# Substitutions in a minibinder against carbon monoxide dehydrogenase

The binder covers a largely hydrophobic surface on a chain of carbon monoxide dehydrogenase from Pseudomonadota, where strands and helices present aliphatic and aromatic side chains, with a few charged residues among them. The starting design has 66 residues and two helices. The first meets both the strands and the helices of the target, while the second lies mainly against its helices.

Target sequence: MELQDEIRINAPRERVYAALNDPEILKEAIPGCEEITKTTDTDLEAKVSLKVGPVKAKFNGKVKLDPSQAPERFSLTGEGTGGPAGFAKGGADVELEEDGDATILRYTAKADIGGKLAQLGSRLITGTAKKLAGTFFTRFAAAVEDADAKT

Starting binder sequence: QMSSLQYAFAFLFLQLFRFGPVLAAALDNINDDEDEEEREEFLERILERIVDIQEKNFDDFIRRLQ

Predicted structure:
């Protein structure tokens, strides 16, 4: 599975990138998140239980960030397991280009999905992931633009 | 030192990848005597609920960044 997108955000790159150092935001924002552990400054582990209708599942995830070339670019790698149900591995490469007073956010995301999920075909999963990422970054951009307008 | 954008990508990764176990568990709940068309419709309904849940979670996460 591969996704790529480009989003213009009407705010300076330093506003888009802005520093934050509170992993509790992830625990509070992910329903069913039982545990978030910052194992290093750039590494996170998560345990999540969730229920969708009659379906229950547990998820264990690890995320590693490489900020060495921030704010111009950074990368993320991650993996997750749901026990015998399957596993996922993936990553994203992110670039921030200045465009006057605005920022062009570009990313490429890749994921390898195994187990029973490989049998579903990638069309539904990829289309769903693309829709959710697009919605998310549209809302993220709007929030950053609102914060920037107050300065 | 993680940025708001790095937390955003970490959040999105964790939100999207927790789909996998839910979808796999949904496959285990399907009766053996249902045809593939009924199975696909069930999975699409589960996906729609996942999308609805995740879009609501996006607003909560973004509010907390501010």
């Amino acid at each position: 599975m591969e996704l790529q997108d480009e989003i213009r955000i009407n705010a300076p790159r330093e506003r888009v990138y802005a520093a934050l150092n509170d992993p509790e935001i992830l625990k509070e924002a992910i329903p069913g998140c039982e545990e978030i552990t910052k194992t290093t400054d750039t590494d996170l582990e998560a345990k999540v239980s969730l229920k969708v209708g009659p379906v229950k599942a547990k998820f264990n995830g690890k995320v590693k960030l490489d900020p060495s070339q921030a704010p111009e670019r950074f990368s993320l790698t991650g993996e997750g397991t749901g026990g015998p149900a399957g596993f996922a591995k993936g990553g994203a490469d992110v670039e921030l280009e200045e465009d006057g007073d605005a920022t062009i956010l570009r990313y490429t995301a890749k994921a390898d999905i195994g187990g029973k999920l490989a049998q579903l075909g990638s069309r539904l999963i990829t289309g769903t992931a693309k829709k959710l990422a697009g919605t998310f970054f549209t809302r993220f951009a709007a929030a950053v633009e609102d914060a920037d307008a107050k300065t | 030192q993680m940025s708001s954008l790095q937390y955003a990508f970490a959040f999105l990764f964790l939100q999207l990848f927790r789909f996998g176990p839910v979808l796999a568990a949904a496959l285990d709940n399907i009766n053996d005597d249902e045809d593939e068309e009924e199975r696909e419709e069930f999975l699409e309904r589960i996906l729609e609920r996942i999308v609805d849940i995740q879009e609501k979670n996006f607003d909560d996460f973004i509010r907390r960044l501010q």

All structures and binding changes described here are computational predictions, not experimental observations. Each trial applies one or two substitutions to the baseline, the best binder so far, and is compared with it.

## Trial 1: F9H

Binder F9, in the first helix, sits among target F74, A92, V94, Y107 and F137. With histidine here, predicted affinity is essentially unchanged, and the starting design remains the baseline. H9 keeps target F74, V94 and F137, suggesting that a smaller, more polar ring can do much of the same work.

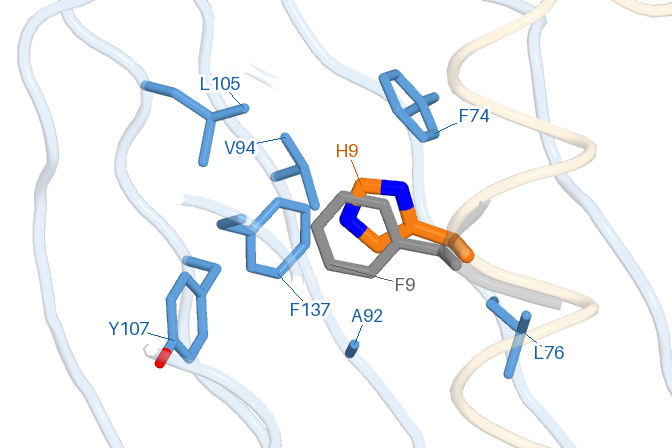
F9H, with the old side chain in gray, the new one in orange, and target residues including F74, V94 and F137 in blue. In every panel, a dashed line is a polar contact in that particular model; only those that persist from model to model count as bonds in the text.

## Trial 2: A10N/F61L

Binder A10, in the first helix, grazes target L44, V63 and L76, while binder F61, in the second, rests against target I25, A29 and F136. The pair is predicted to diminish binding sharply and is dropped. The variant cannot be placed reliably, so its contacts are unknown. A polar amide in nonpolar surroundings or the loss of an aromatic ring could each be responsible.

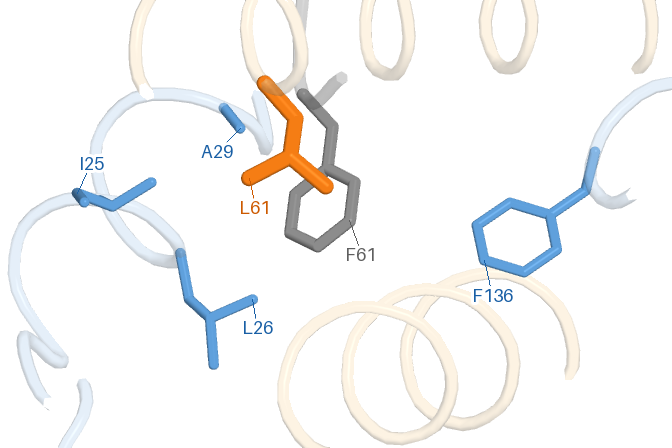
F61L beside target I25, L26, A29 and F136.

## Trial 3: A8K/E44D

Binder A8 faces target F136 and F140 from the first helix, and binder E44 touches target L124 from the second. The modelled interaction gets weaker, and neither substitution is kept. No dependable structure emerges. A long, charged lysine plausibly fits poorly against two phenylalanines, although the shorter acid may also contribute.

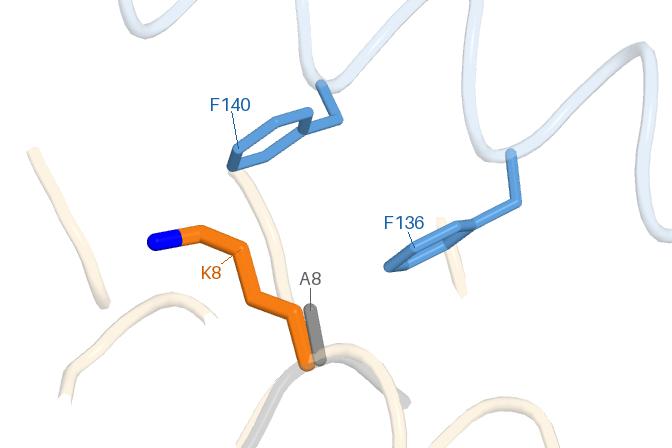
A8K with target F136 and F140.

## Trial 4: L14S/F19K

In the first helix, binder L14 contacts target I30, A46, F59 and V63, whereas binder F19 has no consistent partner. Predicted affinity is much lower, so the baseline stands. The binding geometry is uncertain. Serine would probably leave a hydrophobic site underfilled, but its effect cannot be separated from that of the added lysine.

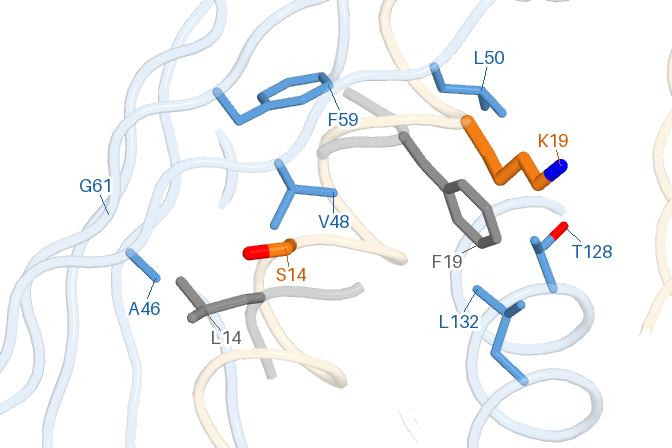
L14S/F19K with target residues including A46, F59, T128 and L132.

## Trial 5: D28A/V51I

Binder D28, late in the first helix, forms a salt bridge with target K116, and binder V51, in the second, touches target L132. The modelled interaction holds steady, and the pair is not adopted. A28 loses the bridge, while I51 reaches target T128 as well as L132. Either both effects are small or they offset each other.

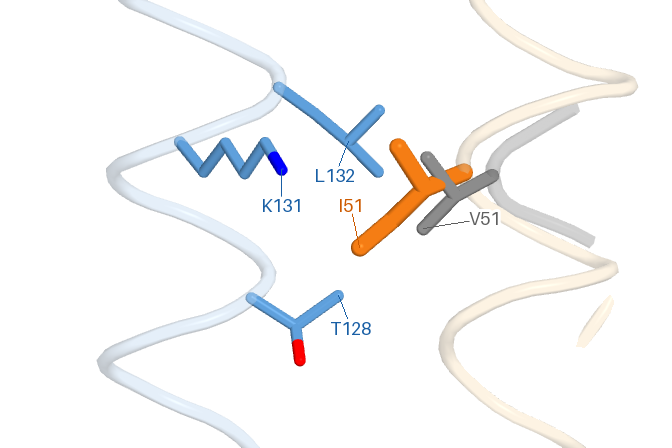
V51I near target T128, K131 and L132.

## Trial 6: E40L/F58Y

In the second helix, binder E40 brushes target R123 and L124, and binder F58 lies against target L132, T135 and F136. Predicted affinity is about the same, leaving the baseline in place. L40 stays peripheral. Y58 keeps the ring's contacts and adds a hydrogen bond to the backbone of target L132, which may only repay the cost of removing its hydroxyl from water.

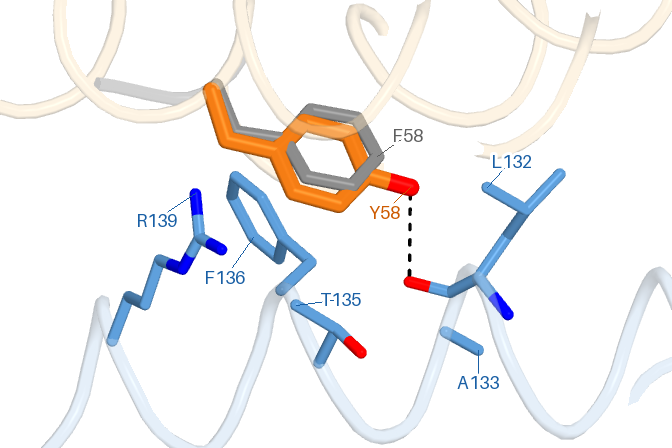
F58Y alongside target L132, T135, F136 and R139.

## Trial 7: Q6E/I30L

Binder Q6, early in the first helix, hydrogen-bonds to target Y17 and also contacts target L65 and F74. Binder I30, in the connecting loop, makes no lasting contact with the target. Together the substitutions are predicted to boost binding, and both enter the baseline.

E6 keeps the same partners, and L30 remains off the interface. Elsewhere, binder F13 gains target G91, A92 and A109 while leaving target V63. A carboxylate may accept the tyrosine's hydrogen bond better than an amide does, or the shift of F13 may help, but neither substitution can be credited alone.

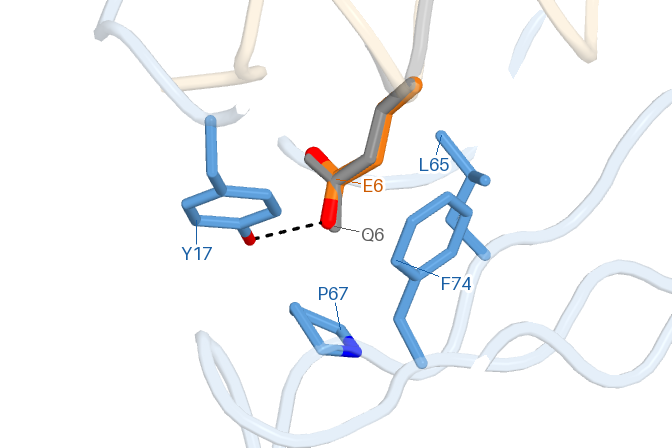
Q6E with target Y17, L65, P67 and F74.

## Trial 8: F9R/F19L

In the current baseline, binder F9 contacts target F74, V94, Y107 and F137, and binder F19 now touches target I125 and T128. The modelled interaction gets far weaker, and the pair is discarded. The complex has no trustworthy arrangement. Since histidine is tolerated at position 9, burying arginine's long, charged side chain is a likelier problem than polarity as such, though F19L may share the blame.

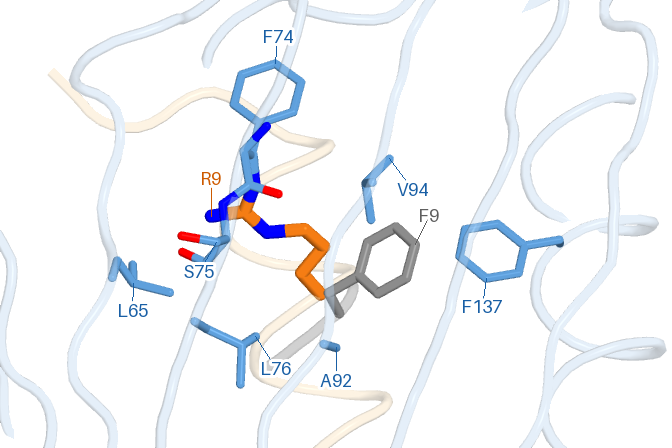
F9R amid target F74, L76, V94 and F137.

## Trial 9: F61Y

The ring of binder F61 nestles against target I25, L26, A29 and F136. Adding a hydroxyl is predicted to diminish binding greatly, so phenylalanine stays. Y61 retains all these partners except L26, and binder F13 loses target G91, A92 and A109. The site may accommodate a polar group poorly. A preference for phenylalanine would also fit the earlier result with A10N/F61L.

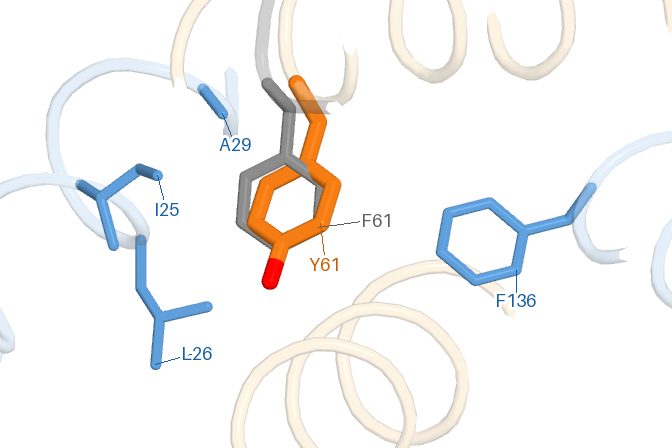
F61Y against target I25, L26, A29 and F136.

## Trial 10: Q1W

Binder Q1, at the amino terminus, makes only glancing contact with target A19, L20, N21, K38 and D41. Predicted affinity is far lower with tryptophan, which is not retained. W1 merely skims target A19 and K38, and binder F13 again loses target G91, A92 and A109. The local contacts do not explain so large an effect.

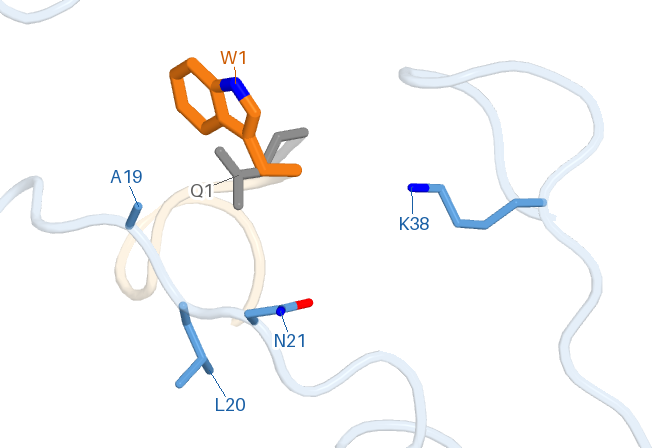
Q1W near target A19, L20, N21 and K38.

## Trial 11: L16F/I62Q

Binder L16, in the first helix, touches target A129, and binder I62, late in the second, leans on target F136, R139 and F140. The modelled interaction becomes much weaker, and the baseline is unchanged. F16 adds target M1, while Q62 keeps only target R139. Lost hydrophobic contact with the two phenylalanines is a plausible cause, although the extra bulk at position 16 could matter too.

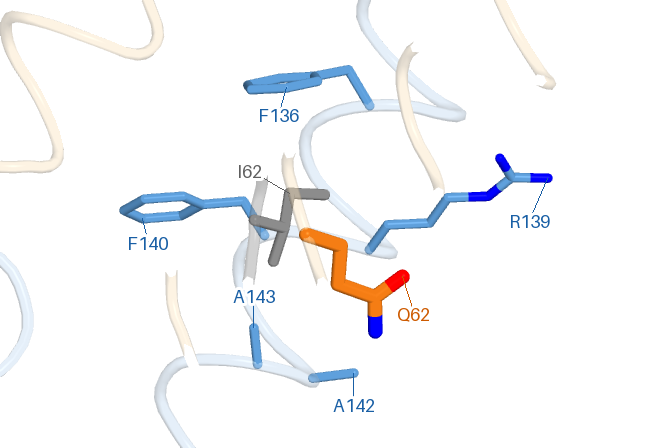
I62Q beside target F136, R139 and F140.

## Trial 12: R18L

Binder R18, in the first helix, hydrogen-bonds to the backbone of target P31 and runs along target L50 and F59. With leucine, predicted affinity is higher, and R18L joins Q6E/I30L in the baseline. L18 gives up the hydrogen bond and contacts target V48 and L50. This nonpolar strand surface probably suits a compact hydrocarbon better than a charged group that must shed water.

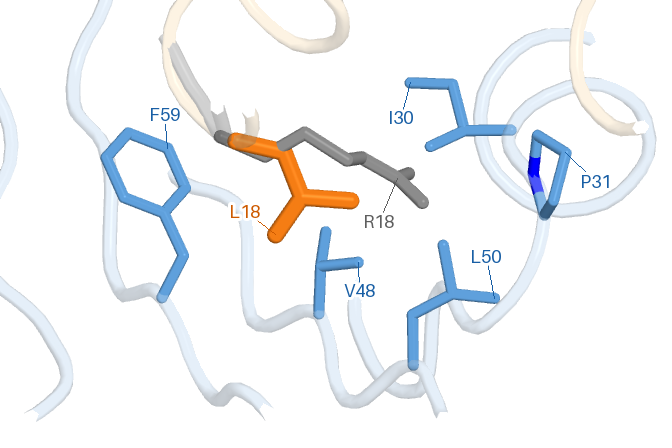
R18L with target P31, V48, L50 and F59.

## Trial 13: L47N

Binder L47, in the second helix, meets target L124 and T128. Asparagine is predicted to diminish binding substantially and is not carried forward. N47 keeps both neighbors and even hydrogen-bonds to target T128. That bond apparently fails to compensate for the loss of leucine's hydrophobic surface.

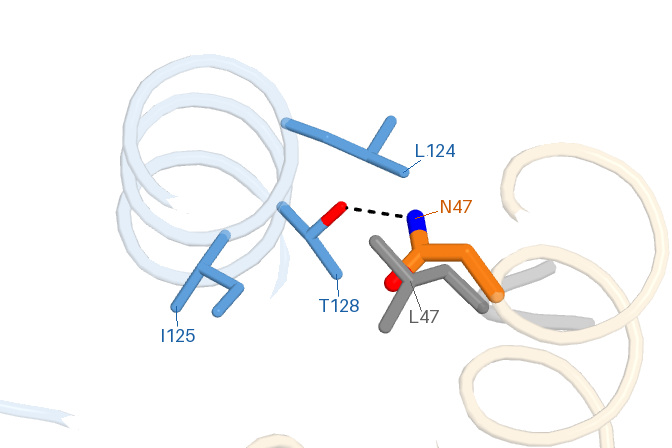
L47N next to target L124, I125 and T128.

## Trial 14: M2F/I50V

Binder M2, ahead of the first helix, shares a backbone hydrogen bond with target L20 and contacts target L44 and L65. Binder I50, in the second helix, touches target V52. Predicted affinity scarcely moves, and the baseline stays. F2 adds target T42 and V63 but loses the backbone bond, possibly an even trade, while V50 still reaches target V52.

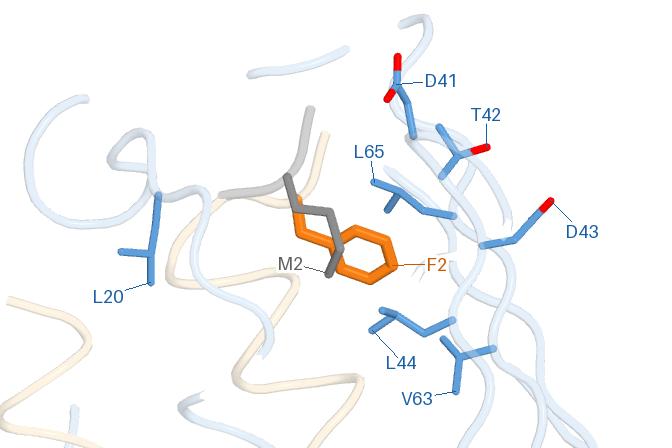
M2F among target L20, T42, L44, V63 and L65.

## Trial 15: F19Y/A26G

Along the first helix, binder F19 contacts target T128, and binder A26 contacts target V55. The modelled interaction is about as strong as before, so neither substitution is adopted. Y19 touches target I125 and T128, while G26 nearly loses its partner. Keeping an aromatic ring at position 19 may preserve its role, though opposing effects could be hidden in the pair.

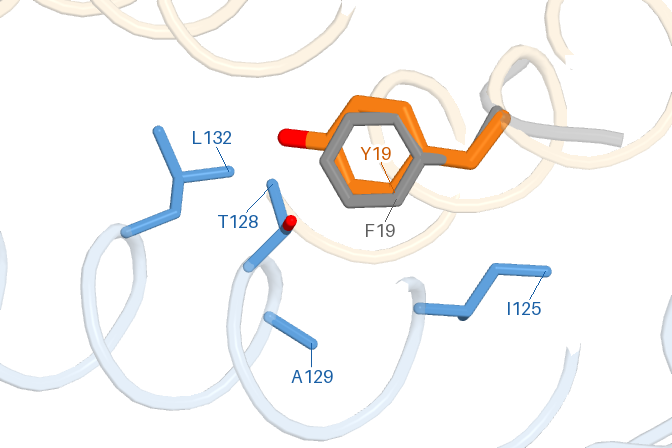
F19Y with target I125, T128, A129 and L132.

## Trial 16: S4Y

Binder S4 begins the first helix, hydrogen-bonding to the backbone of target V16 and A18, with a further backbone-to-backbone bond to A18. Predicted affinity is much lower with tyrosine, and serine is retained. Y4 keeps the backbone-to-backbone bond, bonds to the backbone of target R15, and contacts target V16, A18, L20, F140 and V144. These additions seem unable to replace serine's short-range hydrogen bonds, and the large ring may also crowd the site.

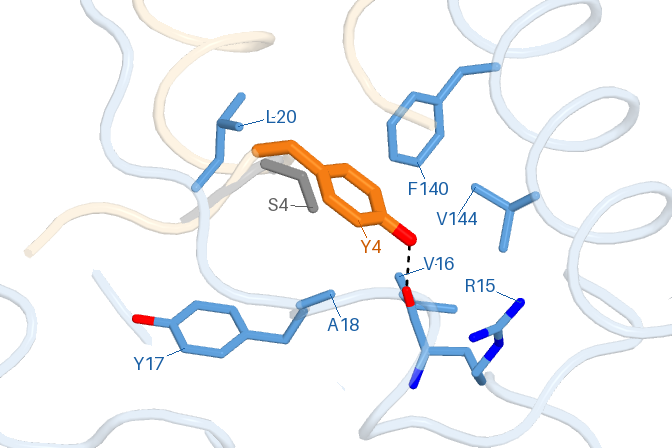
S4Y among target R15, V16, A18, F140 and V144.

## Trial 17: Y7W/F58W

Binder Y7, in the first helix, contacts target L20, D22, P23 and L26 and hydrogen-bonds to the D22 backbone. Binder F58 rests on target L132, T135 and F136. The two tryptophans make the modelled interaction far weaker and are set aside. W7 bonds to the backbone of target L20 instead and reaches target K38 and L44, while W58 adds target R139. Either ring may be too bulky, or the lost bond to target D22 may matter.

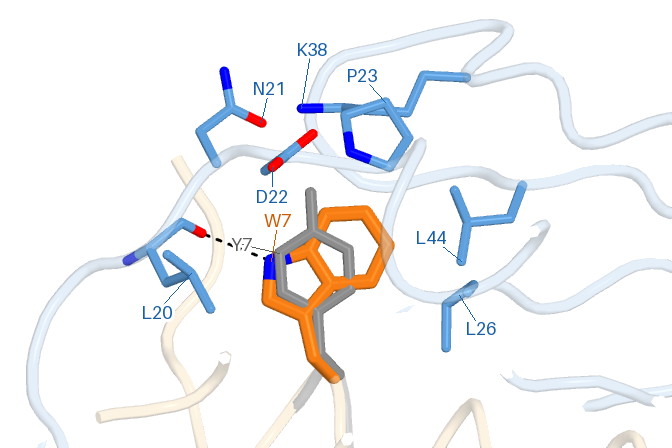
Y7W with target L20, D22, P23, L26, K38 and L44.

## Trial 18: S4V

Valine replaces binder S4, whose hydroxyl bonds to the backbone of target V16 and A18. The substitution is predicted to diminish binding severely and is not kept. V4 touches target A18 and preserves the backbone-to-backbone bond, but its side chain cannot form hydrogen bonds. Valine and tyrosine differ widely in size yet lose the same bonds, which suggests that the site needs a small, precisely placed hydroxyl.

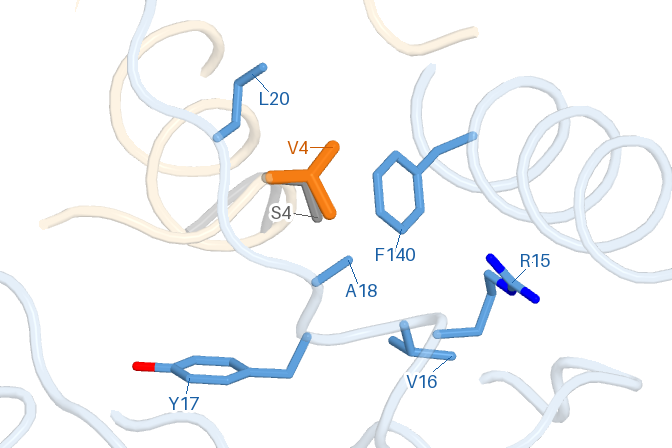
S4V beside target V16, Y17, A18 and L20.

## Final design: Q6E/R18L/I30L

The best design overall carries Q6E/I30L from trial 7 and R18L from trial 12. Its predicted affinity is much higher than that of the starting design, and its interface is modelled with confidence.

Final binder sequence: QMSSLEYAFAFLFLQLFLFGPVLAAALDNLNDDEDEEEREEFLERILERIVDIQEKNFDDFIRRLQ

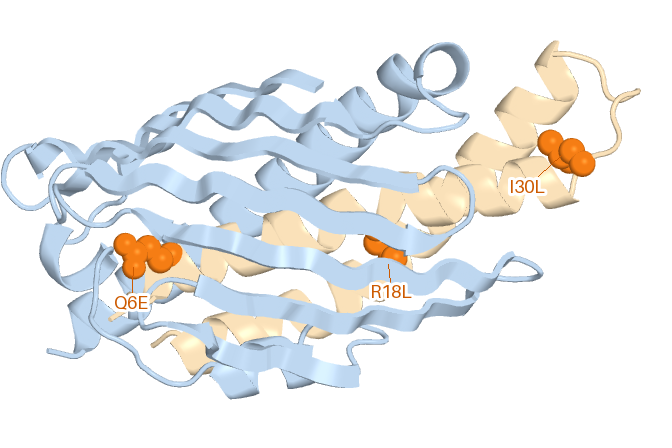
The whole final complex, with the target in pale blue, the binder in pale orange, and the side chains changed by Q6E/R18L/I30L as orange spheres.

## What the predictions favor against this target

The predictions favor a broad hydrophobic face spread over both binder helices. In the first, binder L5, F9, F13, L14 and F17 cover the target's strands, and leucine is preferred to arginine at position 18, beside target V48 and L50. In the second, binder L47, F58, F61 and I62 cover the target's helices. Single substitutions support leucine over asparagine at 47 and phenylalanine over tyrosine at 61. The case for small residues at binder positions 8 and 10, and for aliphatic ones at 14 and 62, is less certain because it rests on paired substitutions.

Polar groups are favored where they have a well-placed partner. Binder S4 is the clearest example, bonding to the backbone of target V16 and A18. Binder Y7 bonds to the backbone of target D22, and binder E6 to target Y17, although the benefit of glutamate is seen only together with I30L. Histidine at binder position 9 is tolerated, as are tyrosines at 19 and 58 in the pairs tried, but none brings a clear predicted gain.

The predictions argue against putting charges or small polar side chains into the hydrophobic face, replacing binder S4, or introducing tryptophan at position 1 or at 7 and 58 together. An extra contact or hydrogen bond does not by itself raise predicted affinity, and the side chain's size and polarity appear to matter more.